# Reworking a minibinder against an Ecp2 domain protein

The starting design was a 74-residue minibinder that set two helices against its target, an Ecp2 effector protein domain-containing protein from Mycosphaerellaceae. On the binder's first helix, Tyr23 and Arg27 hydrogen-bonded to the target's Asn45 and Asp46. The second helix lay across the target's strands, with Phe48 and Leu52 against target Tyr43 and Val54, while Arg45 and Glu53 formed salt bridges to target Glu52 and Lys86.

Target: MQFATTILTLLAATSALAAPVDSNTSSLQARKVAPEQSTCKAYRNDMVNVNESVFIVTLGRPYLGGGRCKELRDKINGVAKVNYMKCSGSSGKTNTKLAIHSDMQGANIANMNRGLKAAYPEIKFNCPTSIYNP

Starting binder: NILIIIILKKMAKKYFDFLLDEYKELREELKKQGGKNKEIIKQLREIFTAMLELHNQGIRFKKNKYGIYYLVPQ

Folding the sequences together gives this model.
């Protein structure tokens, strides 16, 4: 228990640079997402008796220190259930990144784009409706 | 600076290996407890999110037929 907590804390601190770990090509740059655009990839997190869909969303609006994160979570949750969401900045001051965990159920998967749209009406979202591991 | 990029890439792979070991260990512990530990589930969510952040930055991994994640050579 204590080792797991300490490890997570240390890794979070050492990951301040967002570990620029891409290949030997455009490796240091996160691709900027233009205003009103987004990217979305969906993954499955299998936690024994709990299976979750995890949506990694980058969108073209500034993070601004995270002041909107709670509002965004609440708006998304009103449409597609949110169990856990990480909200962070991306590409300097131009993008917001969301990691959204939902129960892996057809309604949550089918409704995630509508939930995101409720939070950001001006942005086009294209989250996949099929979940697969990387 | 190419040297800095190579060092950061190597550190990120070591970090991912560490996350992967923690994920496996916590998932096994969760299984022993019948899948009903909210604190372990919270930690698995955080670790899996960190793994996906590295994946989206270019660290490639796959899941084998036994449910075990592993790094894919670049």
């Amino acid at each position: 228990m204590q080792f797991a907590t300490t490890i997570l804390t240390l890794l979070a601190a050492t990951s301040a640079l967002a570990a620029p770990v891409d290949s030997n090509t455009s490796s240091l740059q996160a691709r900027k997402v233009a205003p009103e655009q987004s990217t979305c990839k969906a993954y499955r997190n299998d936690m024994v008796n709990v299976n979750e869909s995890v949506f990694i969303v980058t969108l073209g609006r500034p993070y601004l220190g995270g002041g909107r994160c709670k509002e965004l979570r609440d708006k998304i949750n009103g449409v597609a259930k949110v169990n856990y969401m990480k909200c962070s900045g991306s590409s300097g001051k131009t993008n917001t990144k969301l990691a959204i965990h939902s129960d892996m159920q057809g309604a949550n998967i089918a409704n995630m784009n509508r939930g995101l749209k409720a939070a950001y009406p001006e942005i086009k979202f294209n989250c996949p409706t099929s979940i697969y591991n990387p | 600076n190419i040297l800095i990029i190579i060092i950061l890439k190597k550190m990120a792979k070591k970090y991912f290996d560490f996350l992967l070991d923690e994920y496996k260990e916590l998932r096994e512990e969760l299984k022993k407890q019948g899948g009903k530990n909210k604190e372990i589930i919270k930690q698995l969510r955080e670790i899996f999110t960190a793994m996906l952040e590295l994946h989206n930055q270019g660290i490639r991994f796959k899941k084998n037929k036994y449910g075990i994640y592993y790094l894919v050579p670049q």

All structures and outcomes here were computed, and none was measured. Each mutant was built from, and compared with, the best design so far. Replacements always refer to the binder.

## L19Q, L30F and E53Q

Leu19 had no steady target contact, Leu30 rested on the target's Met47 and Val48, and Glu53 paired with its Lys86. The mutant scored far below the start, with no reliable pose. Losing the salt bridge or crowding position 30 could be responsible, though neither was tested alone.

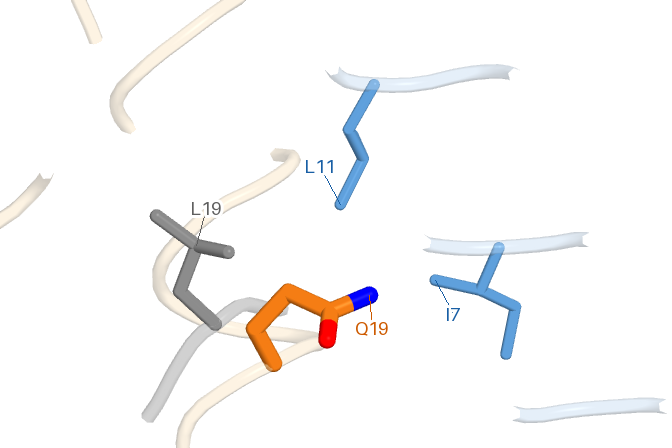
L19Q overlaid on the earlier pose near target Ile7 and Leu11, with the old side chain gray, the new one orange and target residues blue. Throughout, dashed lines are the polar contacts of just the one model drawn; a bond that most other predictions lack is treated as absent in the text.

## E46L and L52V

On the second helix, Glu46 leaned on target Tyr84, and Leu52 touched target Tyr43, Val54 and Ile56. The ranking was essentially unchanged, so the start stayed in place. Leu46 still met Tyr84, while the shorter Val52 gave up only Val54. Apparently neither the charge at 46 nor leucine's full reach at 52 was essential.

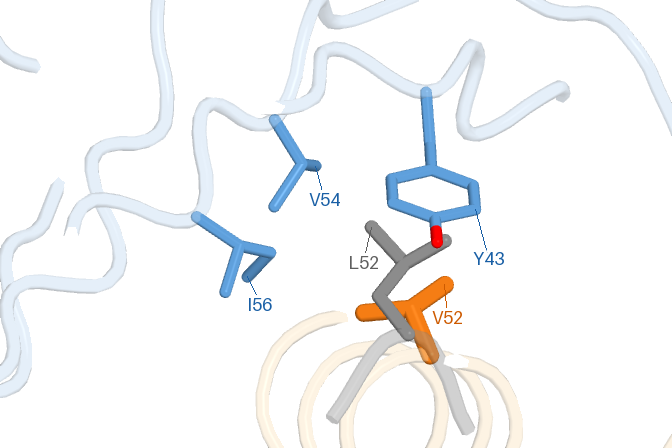
L52V beside target Tyr43, Val54 and Ile56.

## L19V and Q57K

Neither Leu19 nor Gln57, one on each helix, touched the target consistently. Replacing them was predicted to weaken binding. Val19 reached target Leu11, Lys57 found no partner, and the shifted binder lost the contact between its Phe61 and target Pro134. New packing on the target's N-terminal stretch seemingly did not compensate.

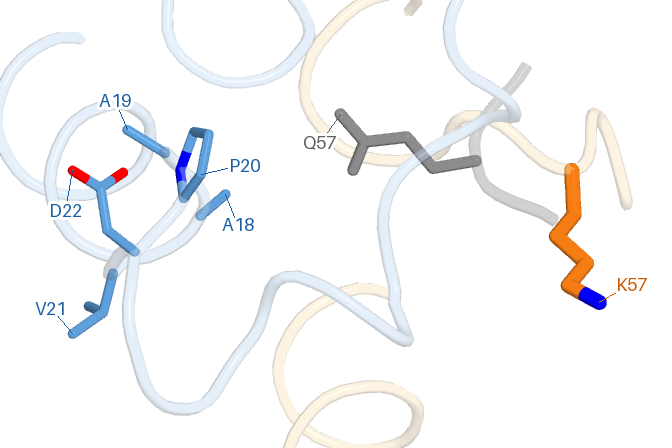
Q57K near target Ala18 through Asp22.

## K31I, L44F and I47F

Lys31 grazed target Val48, Leu44 sat against target Met47, and Ile47 had no regular partner. The result was a large predicted loss. Ile31 still only grazed Val48, both phenylalanines reached Met47, and the binder's Tyr23 and Arg27 lost their hydrogen bonds. The added bulk may have levered the first helix out of position.

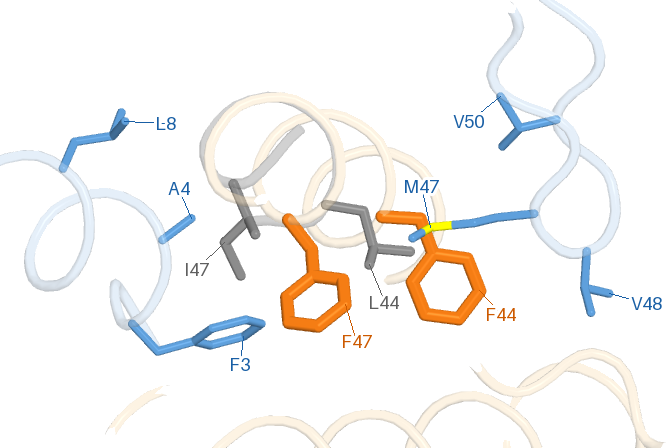
L44F and I47F with target residues including Met47, Val48 and Val50.

## E46Q, L52A and Q57M

These second-helix replacements involved Glu46 on target Tyr84, Leu52 on target Tyr43, Val54 and Ile56, and the unengaged Gln57. The mutant ranked higher and became the best design so far.

Gln46 kept Tyr84, Ala52 kept Tyr43 and Ile56, and Met57 made no steady contact. As the pose shifted, binder His55 hydrogen-bonded to Tyr43 and met target Tyr132, while binder Asn56 reached target Lys41. A small residue at 52 may have let the helix settle closer, but the credit belongs to the three replacements together.

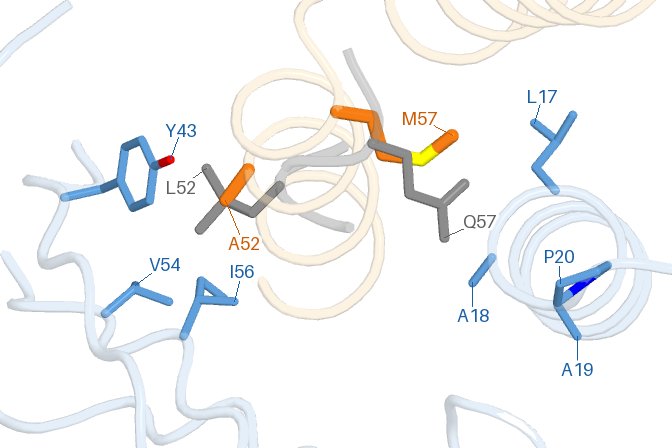
L52A and Q57M with target residues including Tyr43, Val54 and Ile56.

## I5K and D17N

Ile5 and Asp17, both on the first helix, lacked steady target contacts. This pair brought a predicted gain and was carried forward. Lys5 only brushed the target's Thr25 and Gln29, and Asn17 remained unengaged, so the contacts offer little explanation.

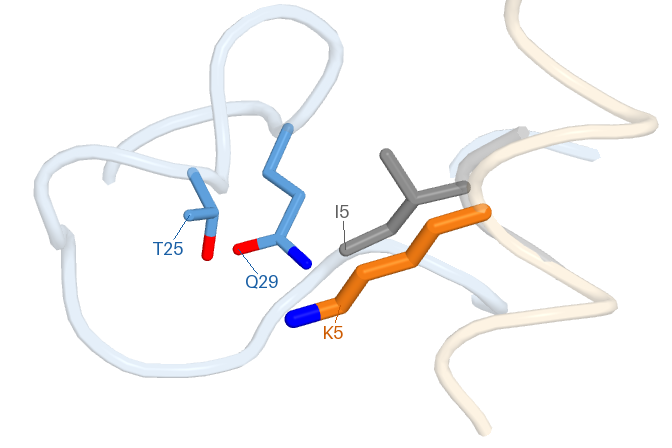
I5K near target Thr25 and Gln29, with the old binder overlaid on the new pose.

## Y23R and L26N

Tyr23 hydrogen-bonded to target Asn45 and the backbone of Asp46, while Leu26 just reached target Met1. The mutant ranked far lower. It adopted a different pose, with neither new residue holding on to the target. Arginine can donate hydrogen bonds, but its flexible chain probably could not stand in for a hydroxyl positioned by a rigid ring.

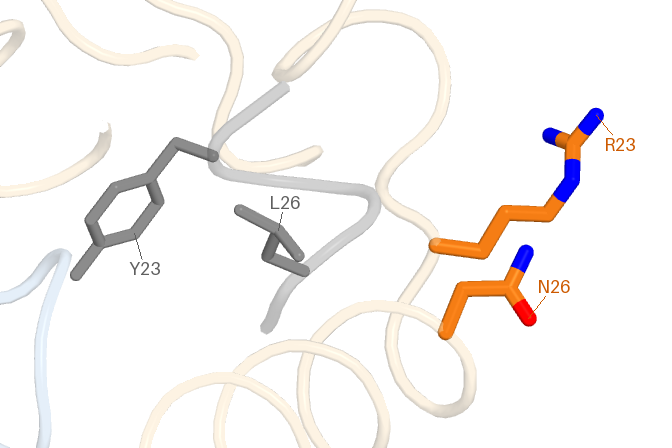
Y23R and L26N, with the old binder overlaid on the new pose and no target residue close enough to draw.

## I47M and F61L

Ile47 had no steady partner, and Phe61, on the binder's first strand, lay against target Pro134. The mutant scored below the best design so far. The new Met47 reached target Ile7 and Leu11, but Leu61 lost the proline and binder His55 left target Tyr132. Aromatic rings pack well on proline, so removing this one may have loosened the hold on the target's C-terminus.

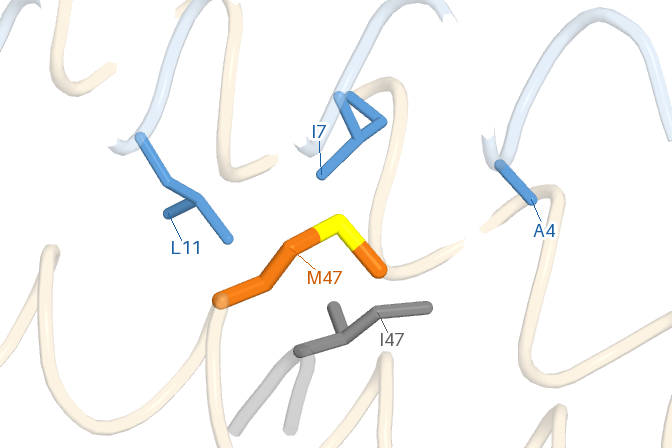
I47M near target Ala4, Ile7 and Leu11.

## Q46R and K62I

Gln46 rested on target Tyr84, and Lys62, on the first strand, skimmed target Pro134. These replacements were predicted to weaken binding. Arg46 hardly touched Tyr84, Ile62 had no steady contact, and binder Asn56 lost target Lys41 as the pose moved. Since glutamate, leucine and glutamine all packed on Tyr84, a long, positive side chain may fit less well.

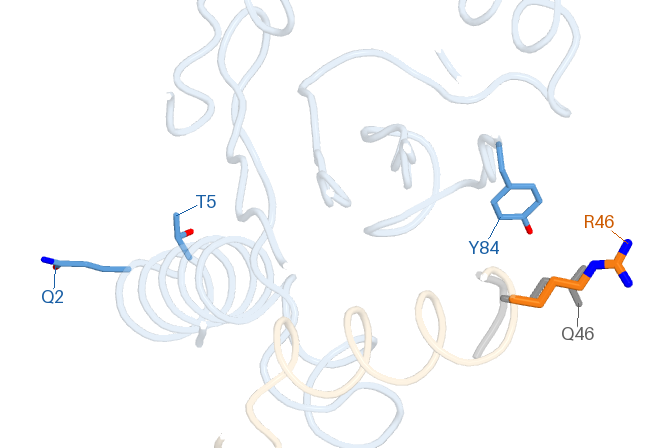
Q46R with target Gln2, Thr5 and Tyr84.

## R27E and E53P

Arg27 hydrogen-bonded to the backbone of target Asp46. Glu53 paired with target Lys86 and touched target Ile56 and Lys97. A large predicted loss followed, with no dependable pose. Either replacement could explain it: glutamate cannot donate arginine's hydrogen bond, and proline both removes the salt bridge and tends to break a helix.

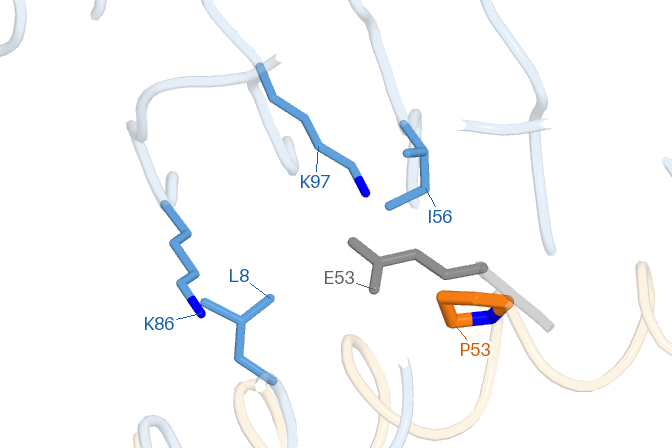
E53P with target Leu8, Ile56, Lys86 and Lys97.

## F18Y, G34L and L44F

Phe18 touched target Phe3, the loop residue Gly34 made a backbone hydrogen bond to target Asn49, and Leu44 met target Met47. This mutant scored far below the best design so far.

Tyr18 and Leu34 made no steady contacts. Phe44 reached Met47 and Val48, but binder Tyr23 and Arg27 again lost hydrogen bonds. That repetition casts suspicion on bulk at 44, although the loop may also need glycine's flexibility.

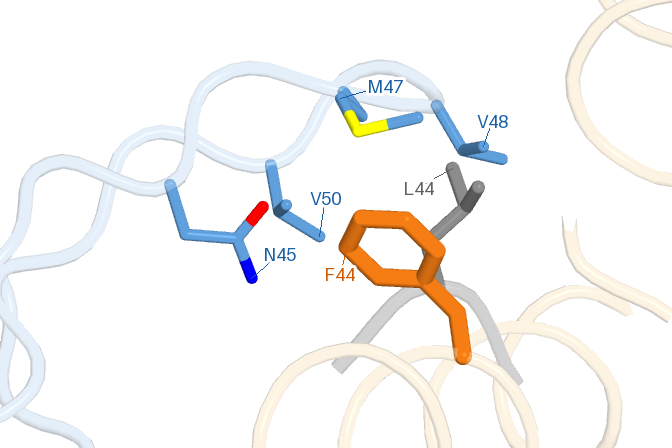
L44F with target Asn45, Met47, Val48 and Val50.

## Y15E and E22L

On the first helix, Tyr15 packed against target Ile7, Leu8 and Leu11 and hydrogen-bonded to the backbone of Ala4. Glu22 grazed target Met1. The mutant ranked lower. Glu15 touched only target Thr14, Leu22 found Ile7, and the second helix shed contacts as the pose shifted. A charged carboxylate was probably a poor match for the greasy patch the ring had covered.

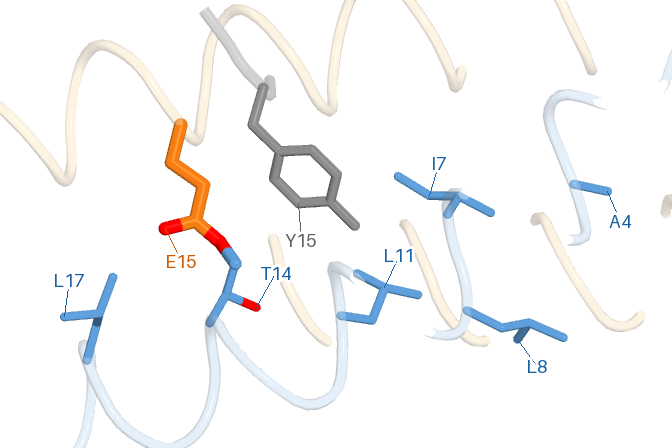
Y15E with target residues including Ile7, Leu8, Leu11 and Thr14.

## K9E and Y15F

Lys9, also on the first helix, touched target Leu28, while Tyr15 had the same hydrophobic contacts and hydrogen bond as before. The mutant scored about level and was not adopted. Glu9 kept Leu28, and Phe15 lay on target Ile7, Leu10 and Thr14. Alongside Y15E, this suggests the ring mattered more than its hydroxyl.

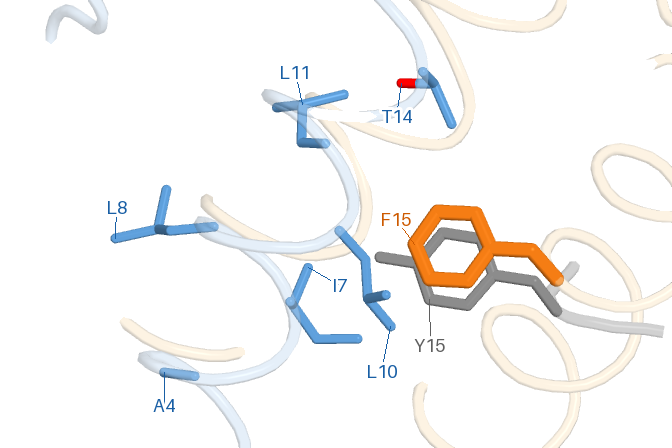
Y15F with target residues including Ile7, Leu10 and Thr14.

## E25D and Q43F

Glu25, on the first helix, had no steady contact, and Gln43, on the second, touched target Met1. The outcome was a predicted loss. Asp25 stayed unengaged, while Phe43 spread across target Phe3, Ala4 and Ile7. Contacts with target Ala99, Ile56 and Tyr132 disappeared, so the extra N-terminal packing may have come at the expense of the main site.

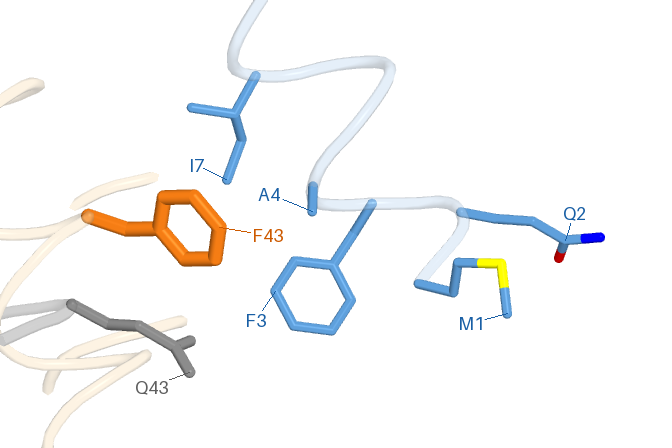
Q43F beside target Met1 through Ala4, and Ile7.

## Y23E and G35L

Tyr23 supplied hydrogen bonds to target Asn45 and Asp46, and the loop's Gly35 lightly touched target Val48 and Asn49. The mutant ranked far lower, and its placement was uncertain. Glutamate would put a negative charge near Asp46, while leucine could strain the turn between the helices. Their effects could not be separated.

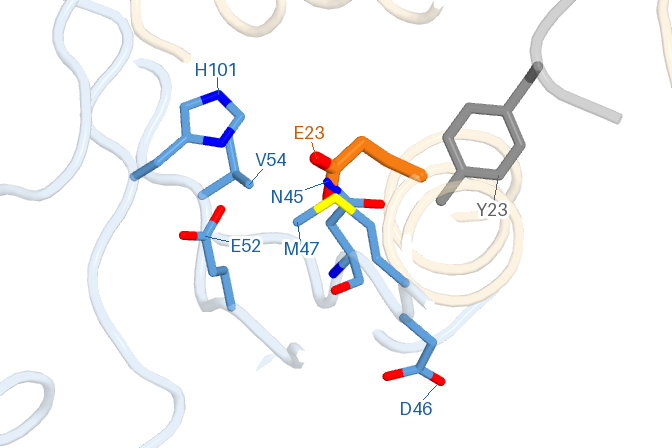
Y23E overlaid on the earlier pose, near target residues including Asn45, Asp46 and Met47.

## K5S, G35L and Q43T

Lys5 brushed target Thr25 and Gln29, Gly35 skirted target Val48 and Asn49, and Gln43 met target Met1. These replacements were predicted to weaken binding greatly, and no trustworthy pose emerged. Tyr23 was intact this time, which strengthened the case against G35L without isolating it. Glycine permits backbone angles that leucine resists.

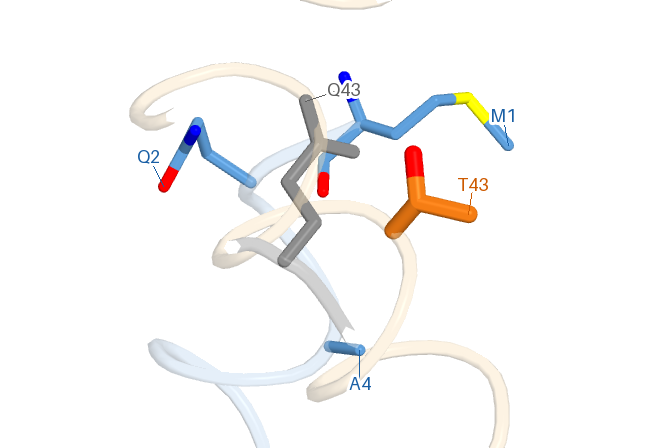
Q43T overlaid on the earlier pose near target Met1, Gln2 and Ala4.

## L20A and N56V

Leu20, on the first helix, had no steady partner. Asn56, on the second, touched and hydrogen-bonded to target Lys41. The mutant scored above the best design so far and replaced it.

Ala20 remained unengaged. Val56 gave up the hydrogen bond but packed on target Lys41, Tyr43 and Ile56. Covering that largely nonpolar patch plausibly outweighed the lost bond, though L20A may have contributed.

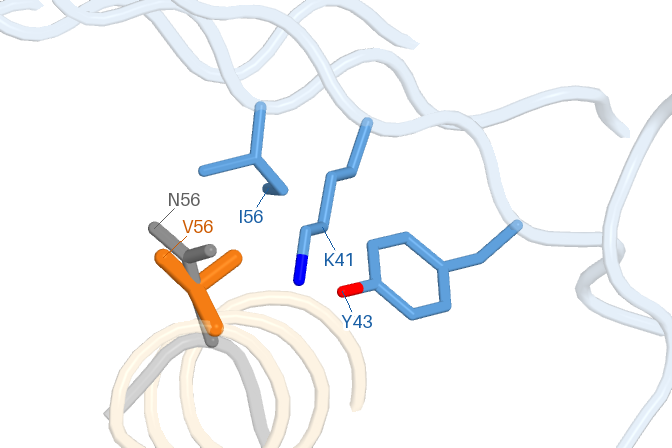
N56V against target Lys41, Tyr43 and Ile56.

## E22F and E39K

In the updated design, neither Glu22 on the first helix nor Glu39 on the second had a steady contact. Replacing them made little difference to the ranking, and they were not kept. Phe22 met target Phe3, Thr6, Ile7 and Leu10, Lys39 grazed target Met1, and binder Glu53 slipped off target Ile56. Again, more N-terminal packing brought no clear benefit.

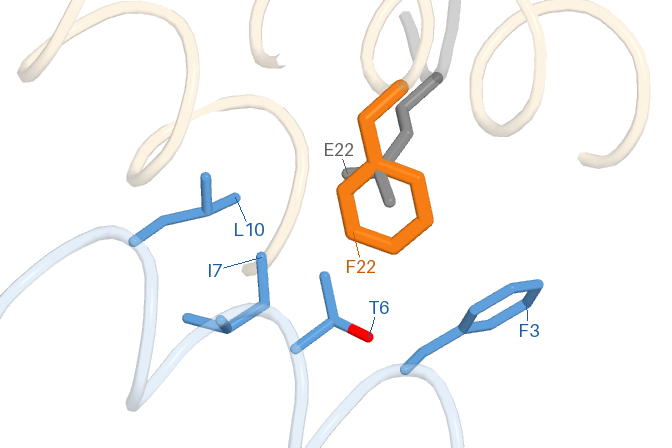
E22F with target Phe3, Thr6, Ile7 and Leu10.

## The final design

The best design overall carried I5K, D17N, L20A, E46Q, L52A, N56V and Q57M. It ranked far higher than the start, with a confidently predicted interface.

Final binder: NILIKIILKKMAKKYFNFLADEYKELREELKKQGGKNKEIIKQLRQIFTAMAELHVMGIRFKKNKYGIYYLVPQ

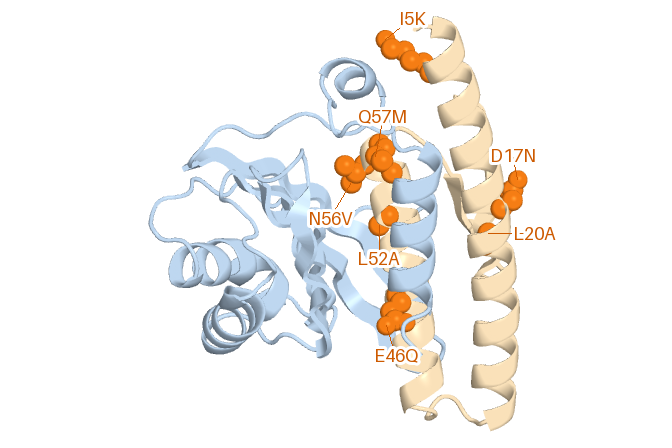
The final complex, with the target pale blue, the binder pale orange and side chains that differ from the start as orange spheres.

## What this target wants from a binder

The predictions favor a helix fitted closely to the target's strands around Tyr43, Val54 and Ile56. In the final binder, Phe48 supplied a large ring, Ala52 and Val56 provided compact nonpolar surfaces, and His55 hydrogen-bonded to target Tyr43. Polar contacts bordered this patch: binder Arg45 with target Glu52, Thr49 with His101, and Glu53 with Lys86. Glutamine at 46 suited target Tyr84.

They also favor keeping the binder's Tyr23 and Arg27 as hydrogen-bonding partners for target Asn45 and Asp46, glycines at 34 and 35, and aliphatic Ile41 and Leu44 against target Met47. At the target's C-terminus, binder Phe61 and Tyr69 offered rings to Pro134, while Lys63 bonded to Asn133 and paired with Asp46. An aromatic residue also seemed preferable at binder position 15.

The changes to avoid appear to be bulk at 44 or in the glycine loop, loss of the acid at 53, replacement of Tyr23 or Arg27, and N-terminal packing that displaces the binder from the strands. Because every mutant combined replacements, these preferences remain inferences.